Designing a minibinder against a DUF3408 domain-containing protein

A lone histidine sits toward one end of the binding site on this DUF3408 domain-containing protein from Muribaculaceae. From there the site runs across hydrophobic helix faces to a group of basic side chains.

Target sequence: MSSGQYKKTFWIVDPEFTCRFGRAVNIPDDLHRTIRRIVSIAEVKGLTISGYIANVLREHISEYKDDIRGIFEEGRNPTNYQP

Starting binder, a 69-residue minibinder: SNSKIFEGFEPEEAAEIFRSAISILRSVARKSGESDLEAIRSFALQGYEDARALDNPELLAAAESVLRS

Modelled complex:
């Protein structure tokens, strides 16, 4: 996936997905409720909501590794006139 | 998984990704009222194993900090 496609997919601002007080990640209530239902329906012994999210994060980092590296590279070598 | 998810990043970037992931998981666990934090410990152990395999001292320190807490 190209850097532009990654940004279009994952850099969409969701106004309910905000960080309050600057230190905590705030996950929108609708999303949290949906994940809770998925975990509940799965009935996998030991699976928690945070465990499900951990699995998602592992897969995301692995699948989009080159895209993430590209974003970090832009941060190390920023252009002053990004479009 | 057998893949090293932190492979291919600069050392400080891997540590930053790791710390951000831990912050997300802690926030989710708190919001969910979870008393069982094994998923966070498992994630930190994976970061620790990656850090040793990759000889990444920044990631190692970040993972050790979580495992001590």
């Amino acid at each position: 996936m190209s850097s532009g496609q990654y940004k279009k997919t994952f850099w969409i601002v969701d106004p309910e997905f905000t960080c309050r007080f600057g230190r905590a990640v705030n996950i929108p209530d609708d999303l949290h409720r949906t994940i809770r239902r998925i975990v509940s329906i799965a009935e996998v012994k030991g699976l928690t909501i945070s465990g499900y999210i951990a699995n998602v994060l592992r897969e995301h980092i692995s699948e989009y590794k080159d895209d993430i590296r590209g974003i970090f590279e832009e941060g190390r070598n920023p252009t002053n006139y990004q479009p | 998984s057998n893949s090293k998810i932190f492979e291919g990043f600069e050392p400080e970037e891997a540590a930053e990704i790791f710390r951000s992931a831990i912050s997300i998981l802690r926030s989710v666990a708190r919001k969910s009222g979870e008393s069982d934090l094994e998923a966070i410990r498992s994630f930190a152990l994976q970061g620790y194993e990656d850090a040793r395999a990759l000889d990444n001292p920044e990631l190692l320190a970040a993972a050790e900090s979580v495992l001590r807490s």

All structures and effects of mutations described here are computed predictions, not measurements. Each variant is built on the running best and compared with it. Mutated residues always belong to the binder, and the residues they contact belong to the target.

1. The first variant combines I5F, K31R and A39S. Loop residue I5 hydrogen-bonds through its backbone to K65, K31 in helix 1 salt-bridges D29 and rests against H32, and A39 in helix 2 grazes T48, S50 and G51. What do these mutations do to predicted binding? They weaken it greatly. No reliable complex emerges, so there are no new contacts to read and no way to single out a cause. The starting design stays.

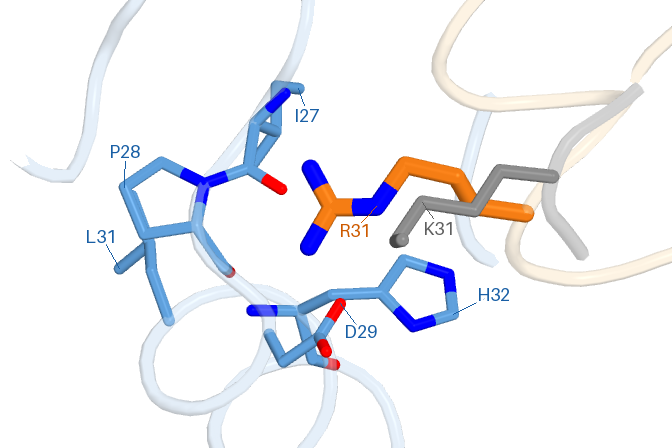
K31R laid onto the earlier pose near target I27, D29 and H32, with the old side chain gray, the new one orange and target residues blue. Dashes in these pictures mark polar contacts in a single prediction; a bond that most other predictions lack is treated as absent in the text.

2. Next come E10A, E34H and F43L. Loop residue E10 brushes R76, and F43 in helix 2 leans on R58. E34, also in a loop, lies against T48 and hydrogen-bonds to S50 and to the backbone of I49 and S50. How would you characterise the outcome? Predicted binding is severely impaired, with no trustworthy placement of the binder. Histidine probably cannot reproduce the carboxylate's hydrogen bonds, though the other mutations may contribute.

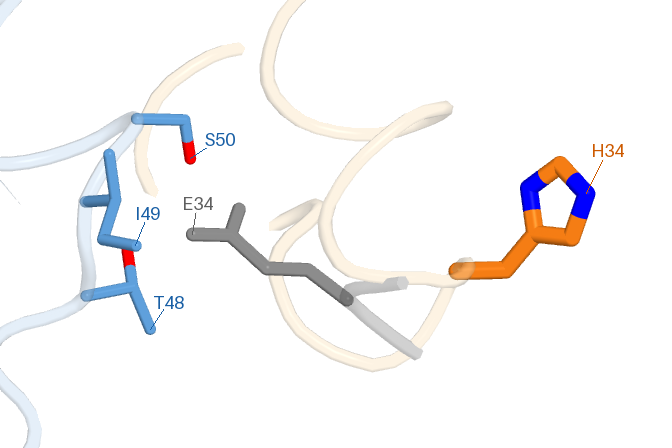
E34H laid onto the earlier pose beside target T48, I49 and S50.

3. I5L alone changes the loop residue whose backbone bonds to K65. True or false: this variant is predicted to bind less tightly than the running best. False; it is predicted to bind more tightly. L5 keeps the backbone bond and adds side-chain contact with R58 and I61. Leucine branches farther from the backbone than isoleucine, which likely helps it reach this surface. I5L is carried forward.

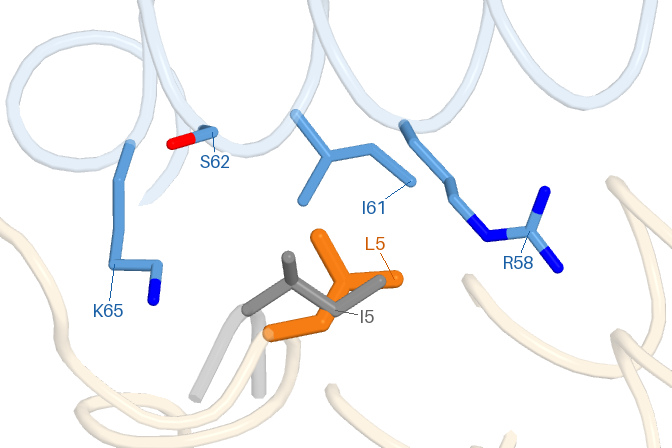
I5L with target R58, I61, S62 and K65.

4. This variant carries K31Q, F43Y and E58F. K31 touches I27 and H32 and pairs with D29, F43 lies on R58, and the binder's E58 in helix 3 has no lasting target contact. Is it a better binder, a worse one, or equivalent? It is modelled as much worse. Q31 contacts I27 and bonds to its backbone, Y43 still meets R58, and F58 stays clear of the target. The binder settles differently, however: its E10 gains R76, while its V28 loses S50 and its S32 loses H32 and I49. That rearrangement may explain the drop, but its trigger is unclear.

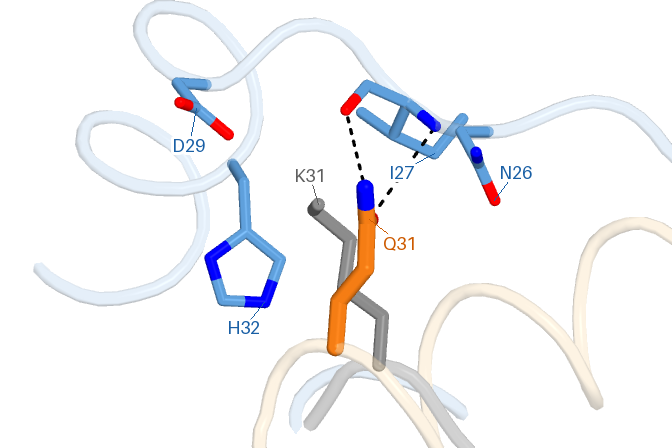
K31Q with target N26, I27, D29 and H32.

5. A21S, S27T and K31Q all fall in helix 1. A21 grazes L57, S27 contacts V25 and bonds to its backbone, and K31 has its salt bridge to D29. Can you tell whether these mutations damage the interface? They do not; predicted binding benefits. Q31 exchanges the salt bridge for a hydrogen bond to the I27 backbone and nestles against N26, I27 and H32. S21 and T27 make only glancing contacts, and the binder's I24 loses V25. The glutamine's bond is a plausible source of the gain, though this variant does not isolate it. All three mutations are kept.

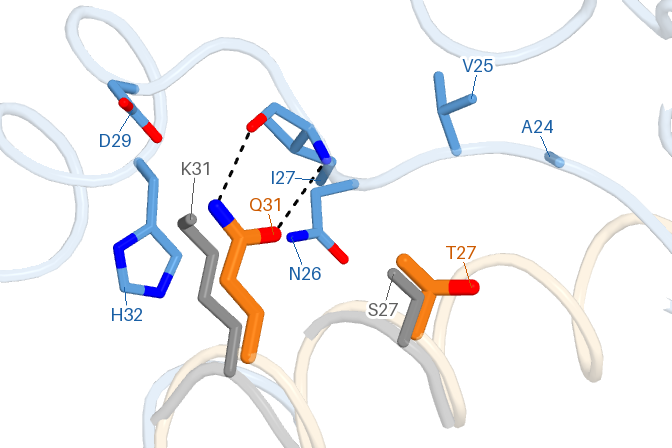
K31Q and S27T with target A24, V25, N26, I27, D29 and H32.

6. Now consider E16Y, T27V and Q46E. In helix 1, E16 just reaches F72 and T27 skims A24, V25 and N26; in helix 2, Q46 hydrogen-bonds to R58. What happens to predicted binding? It strengthens. Y16 lies against I12 and F72, V27 sits on N26, and E46 forms a salt bridge with R58, although the binder's Q31 loses side-chain packing with I27. An aromatic ring suits a hydrophobic patch and a carboxylate suits an arginine, so the gain may be shared. This becomes the running best.

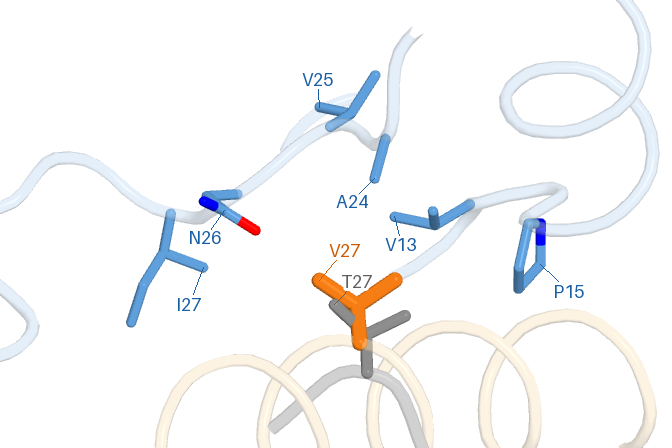
T27V with target V13, P15, A24, V25, N26 and I27.

7. Q31K restores the original lysine in place of a glutamine that touches N26 and H32 and bonds to the I27 backbone. How would you describe the result? Predicted binding is impaired. K31 regains the D29 salt bridge and contacts I27 and H32, and the binder's V27 picks up V25, but the backbone bond disappears. This single mutation suggests that the amide's hydrogen bond is worth more here than the charge pair, perhaps because water competes well for exposed charges. Q31 stays.

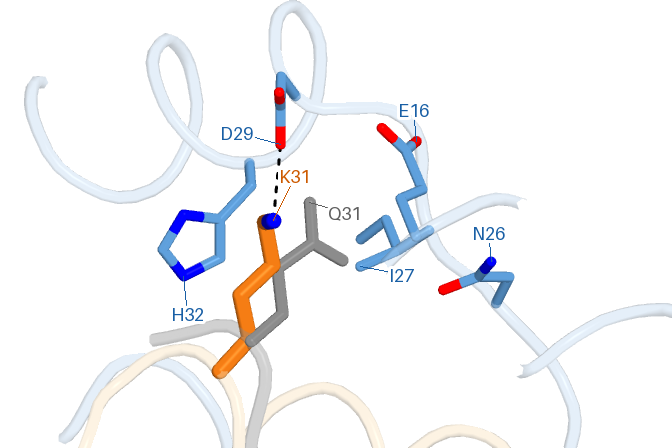
Q31K with target E16, N26, I27, D29 and H32.

8. This variant has I17L, S20A and F43M. In helix 1, I17 lies against I61 and F72 and S20 brushes V13; F43 rests on R58. True or false: it is expected to bind less tightly than the running best. False; predicted binding is roughly equal. L17 trades I61 for I68 while keeping F72, A20 makes no lasting contact, and M43 still covers R58. The binder's A39 gains contact with S50, and its S42 bonds to R58. Sizeable hydrophobic replacements seem tolerable in this combination, but they are not carried forward.

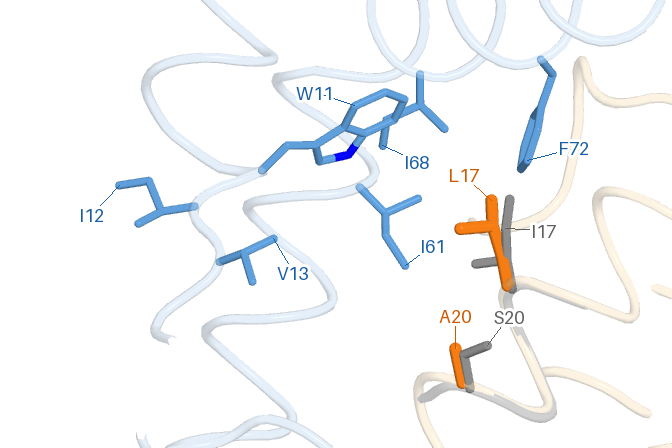
I17L and S20A with target I12, V13, I61, I68 and F72.

9. S20A, S23E and Q31E alter helix 1, where S20 grazes V13, S23 sits against it, and Q31 bonds to the I27 backbone beside N26 and H32. Better, worse or equivalent? The prediction is far worse. Neither A20 nor E23 holds a contact, and E31 touches I27 without the hydrogen bond, though the binder's V27 gains V25. Glutamate lacks glutamine's hydrogen-bond donor and brings negative charge near the target's D29. A charge at binder position 23 may also suit hydrophobic V13 poorly.

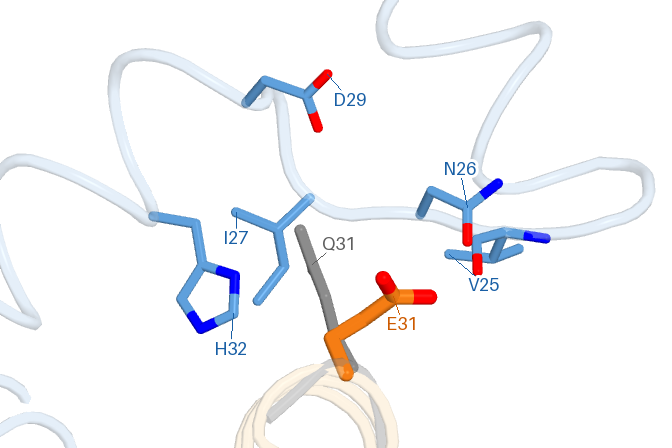
Q31E with target V25, N26, I27, D29 and H32.

10. Here I17T joins S23E and Q31E. I17 contacts I61 and F72, S23 contacts V13, and Q31 bonds to the I27 backbone. Does this set damage the interface? Yes, predicted binding suffers heavily. T17 keeps I61 but loses F72, E23 leaves V13, and E31 retains only N26. The two glutamates recur from the previous variant, making them suspects, but their effects cannot be separated from each other or from that of the smaller, polar threonine.

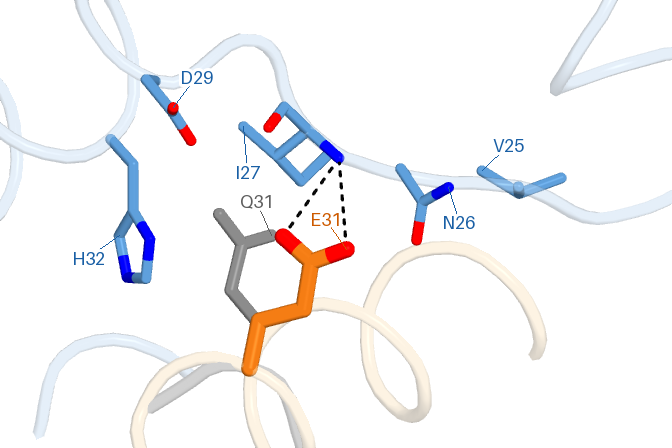
Q31E among target V25, N26, I27, D29 and H32.

11. I17Q, S23K and E34L replace the residues that meet I61 and F72, V13, and the T48 to S50 stretch, respectively. What do they do to predicted binding? They weaken it sharply, leaving no dependable model of the complex. Leucine cannot make the side-chain hydrogen bonds of E34, and glutamine puts a polar group against a hydrophobic patch. Either could be costly, as could the lysine.

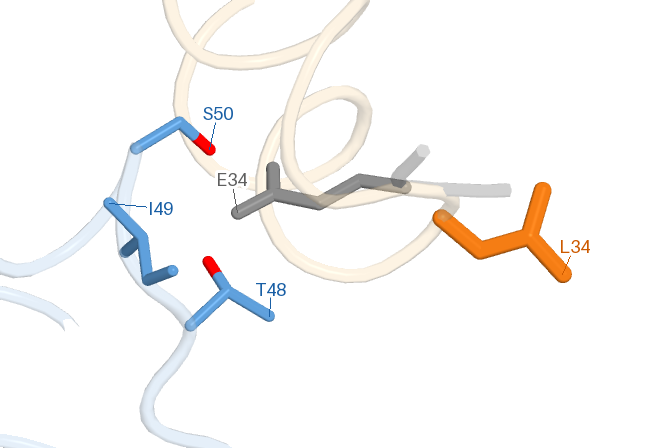
E34L laid onto the earlier pose beside target T48, I49 and S50.

12. Q31L alone replaces the amide that lies by N26 and H32 and bonds to the I27 backbone. How would you characterise its effect? Modelled binding is greatly impaired. L31 manages only a faint contact with H32. Leucine is similar in bulk to glutamine but has no side-chain hydrogen-bonding group, so this position appears to need polar chemistry.

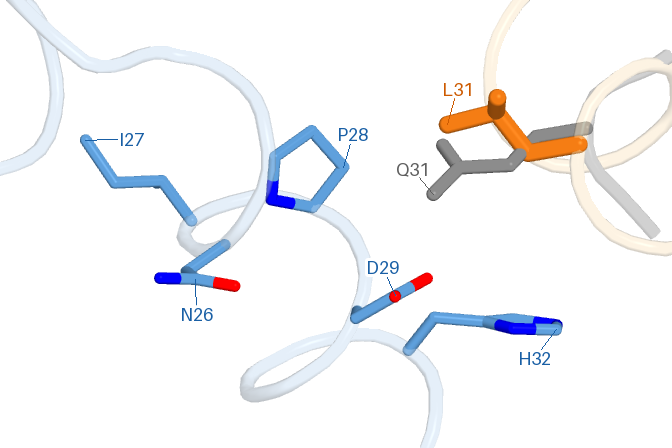
Q31L with target N26, I27, P28, D29 and H32.

13. The next set is F9Y, F43Y and E46S. Loop residue F9 nests among I61, K65, I68 and R69, while F43 rests on R58 and E46 salt-bridges it. True or false: this variant is predicted to bind less tightly than the running best. True, and by a wide margin; no convincing bound arrangement is found. A hydroxyl may fit badly in the pocket around F9, and serine gives up the charge pair, but the blame cannot be divided.

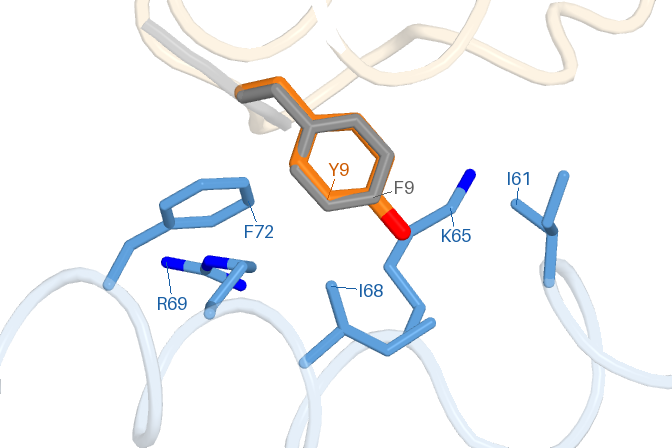
F9Y laid onto the earlier pose among target I61, K65, I68, R69 and F72.

14. F9E alone swaps out the ring that lies among I61, K65, I68 and R69. Is the result a better binder, a worse one, or equivalent? It is predicted to be much worse, with no credible complex. The nearby lysine and arginine might seem to invite an acid, but their hydrocarbon stems, together with the isoleucines, probably form a pocket that needs a nonpolar occupant.

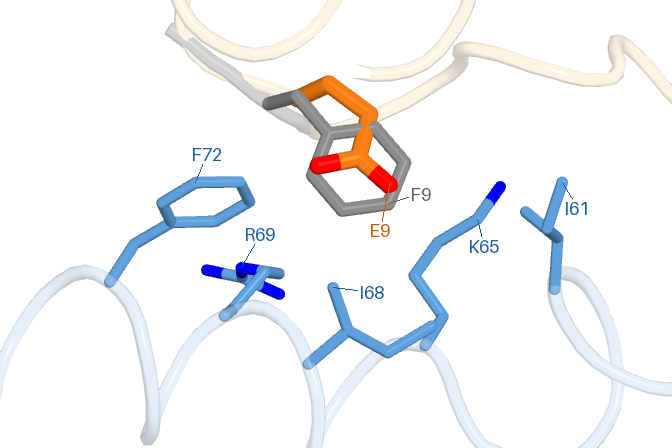
F9E laid onto the earlier pose among target I61, K65, I68, R69 and F72.

15. I17A shortens the helix 1 side chain that contacts I61 and F72. Would you expect it to damage the interface? Yes, predicted binding suffers greatly, and the binder can no longer be placed with confidence. Alanine is still nonpolar, so lost volume is the likely problem. That fits the tolerated leucine in variant 8 and the lost F72 contact with threonine in variant 10.

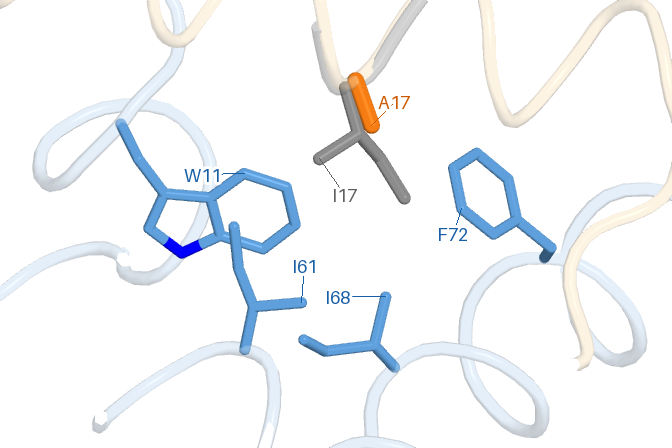
I17A laid onto the earlier pose near target W11, I61, I68 and F72.

16. F6L, Q31R and F43M come together. Loop residue F6 grazes K65, Q31 bonds to the I27 backbone, and F43 leans on R58. What do they do to predicted binding? They weaken it drastically, and no reliable structure results. Methionine was tolerated in variant 8, which points toward the other two mutations. Arginine may be too long for the place glutamine occupies, but F6L cannot be excluded.

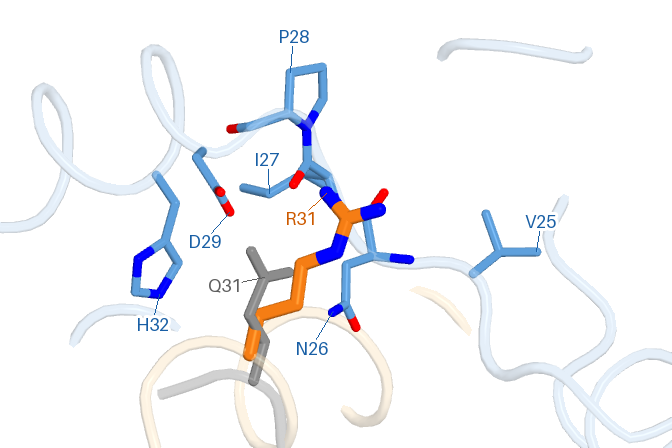
Q31R laid onto the earlier pose near target N26, I27, D29 and H32.

17. This variant combines V27A, A29S and F43Y. In helix 1, V27 sits against N26 and A29 brushes S50; F43 lies on R58. How would you describe the outcome? Predicted binding is badly impaired, with no well-defined complex. The modest contacts of the first two positions do not readily explain so large a loss. F43Y also appears in variants 4 and 13, both far worse, though it is never tested alone.

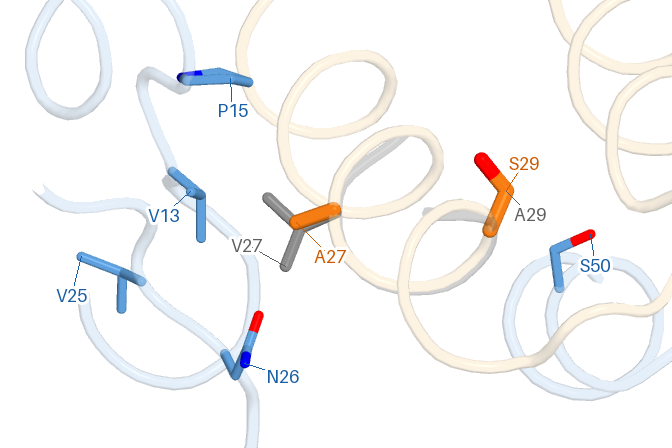
V27A and A29S laid onto the earlier pose near target V13, P15, V25, N26 and S50.

The overall best is variant 6, which differs from the start by I5L, E16Y, A21S, S27V, K31Q and Q46E. Its interface is modelled with confidence, and its predicted binding is far better than that of the starting design.

Final binder: SNSKLFEGFEPEEAAYIFRSSISILRVVARQSGESDLEAIRSFALEGYEDARALDNPELLAAAESVLRS

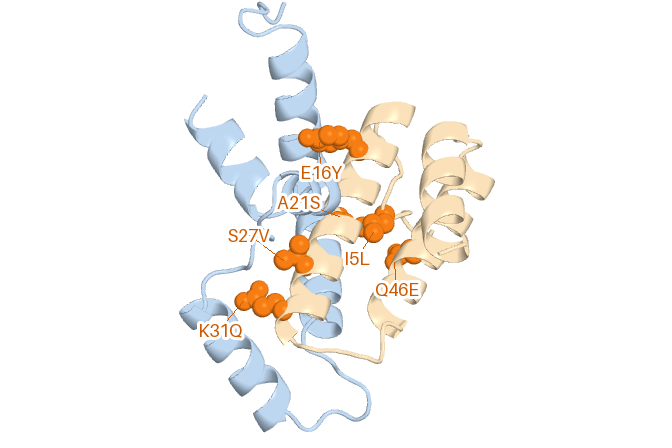
The final complex, with the target pale blue, the binder pale orange and side chains that differ from the start shown as orange spheres.

The predictions favor a binder that covers the target's I61, I68 and F72 with substantial hydrophobic side chains: leucine at binder position 5, phenylalanine at 9, and isoleucine or possibly leucine at 17. They also favor a neutral amide at 31 that can bond to the target's I27 backbone. Single mutations support these four positions.

The remaining preferences rest on contacts and combined mutations. The binder's I24, L25 and V28 cover the surface around target I49, I53 and L57, and its E34 bonds to the loop leading into S50. Binder Y16 meets target I12 and F72, E13 pairs with R76, and F43 and E46 give R58 a nonpolar face and an opposite charge.

The predictions argue against an acid at binder position 9, a small residue at 17, and lysine or leucine at 31. Less certainly, they disfavor glutamate or arginine at 31, a charge at 23, replacement of E34, and tyrosine at 43.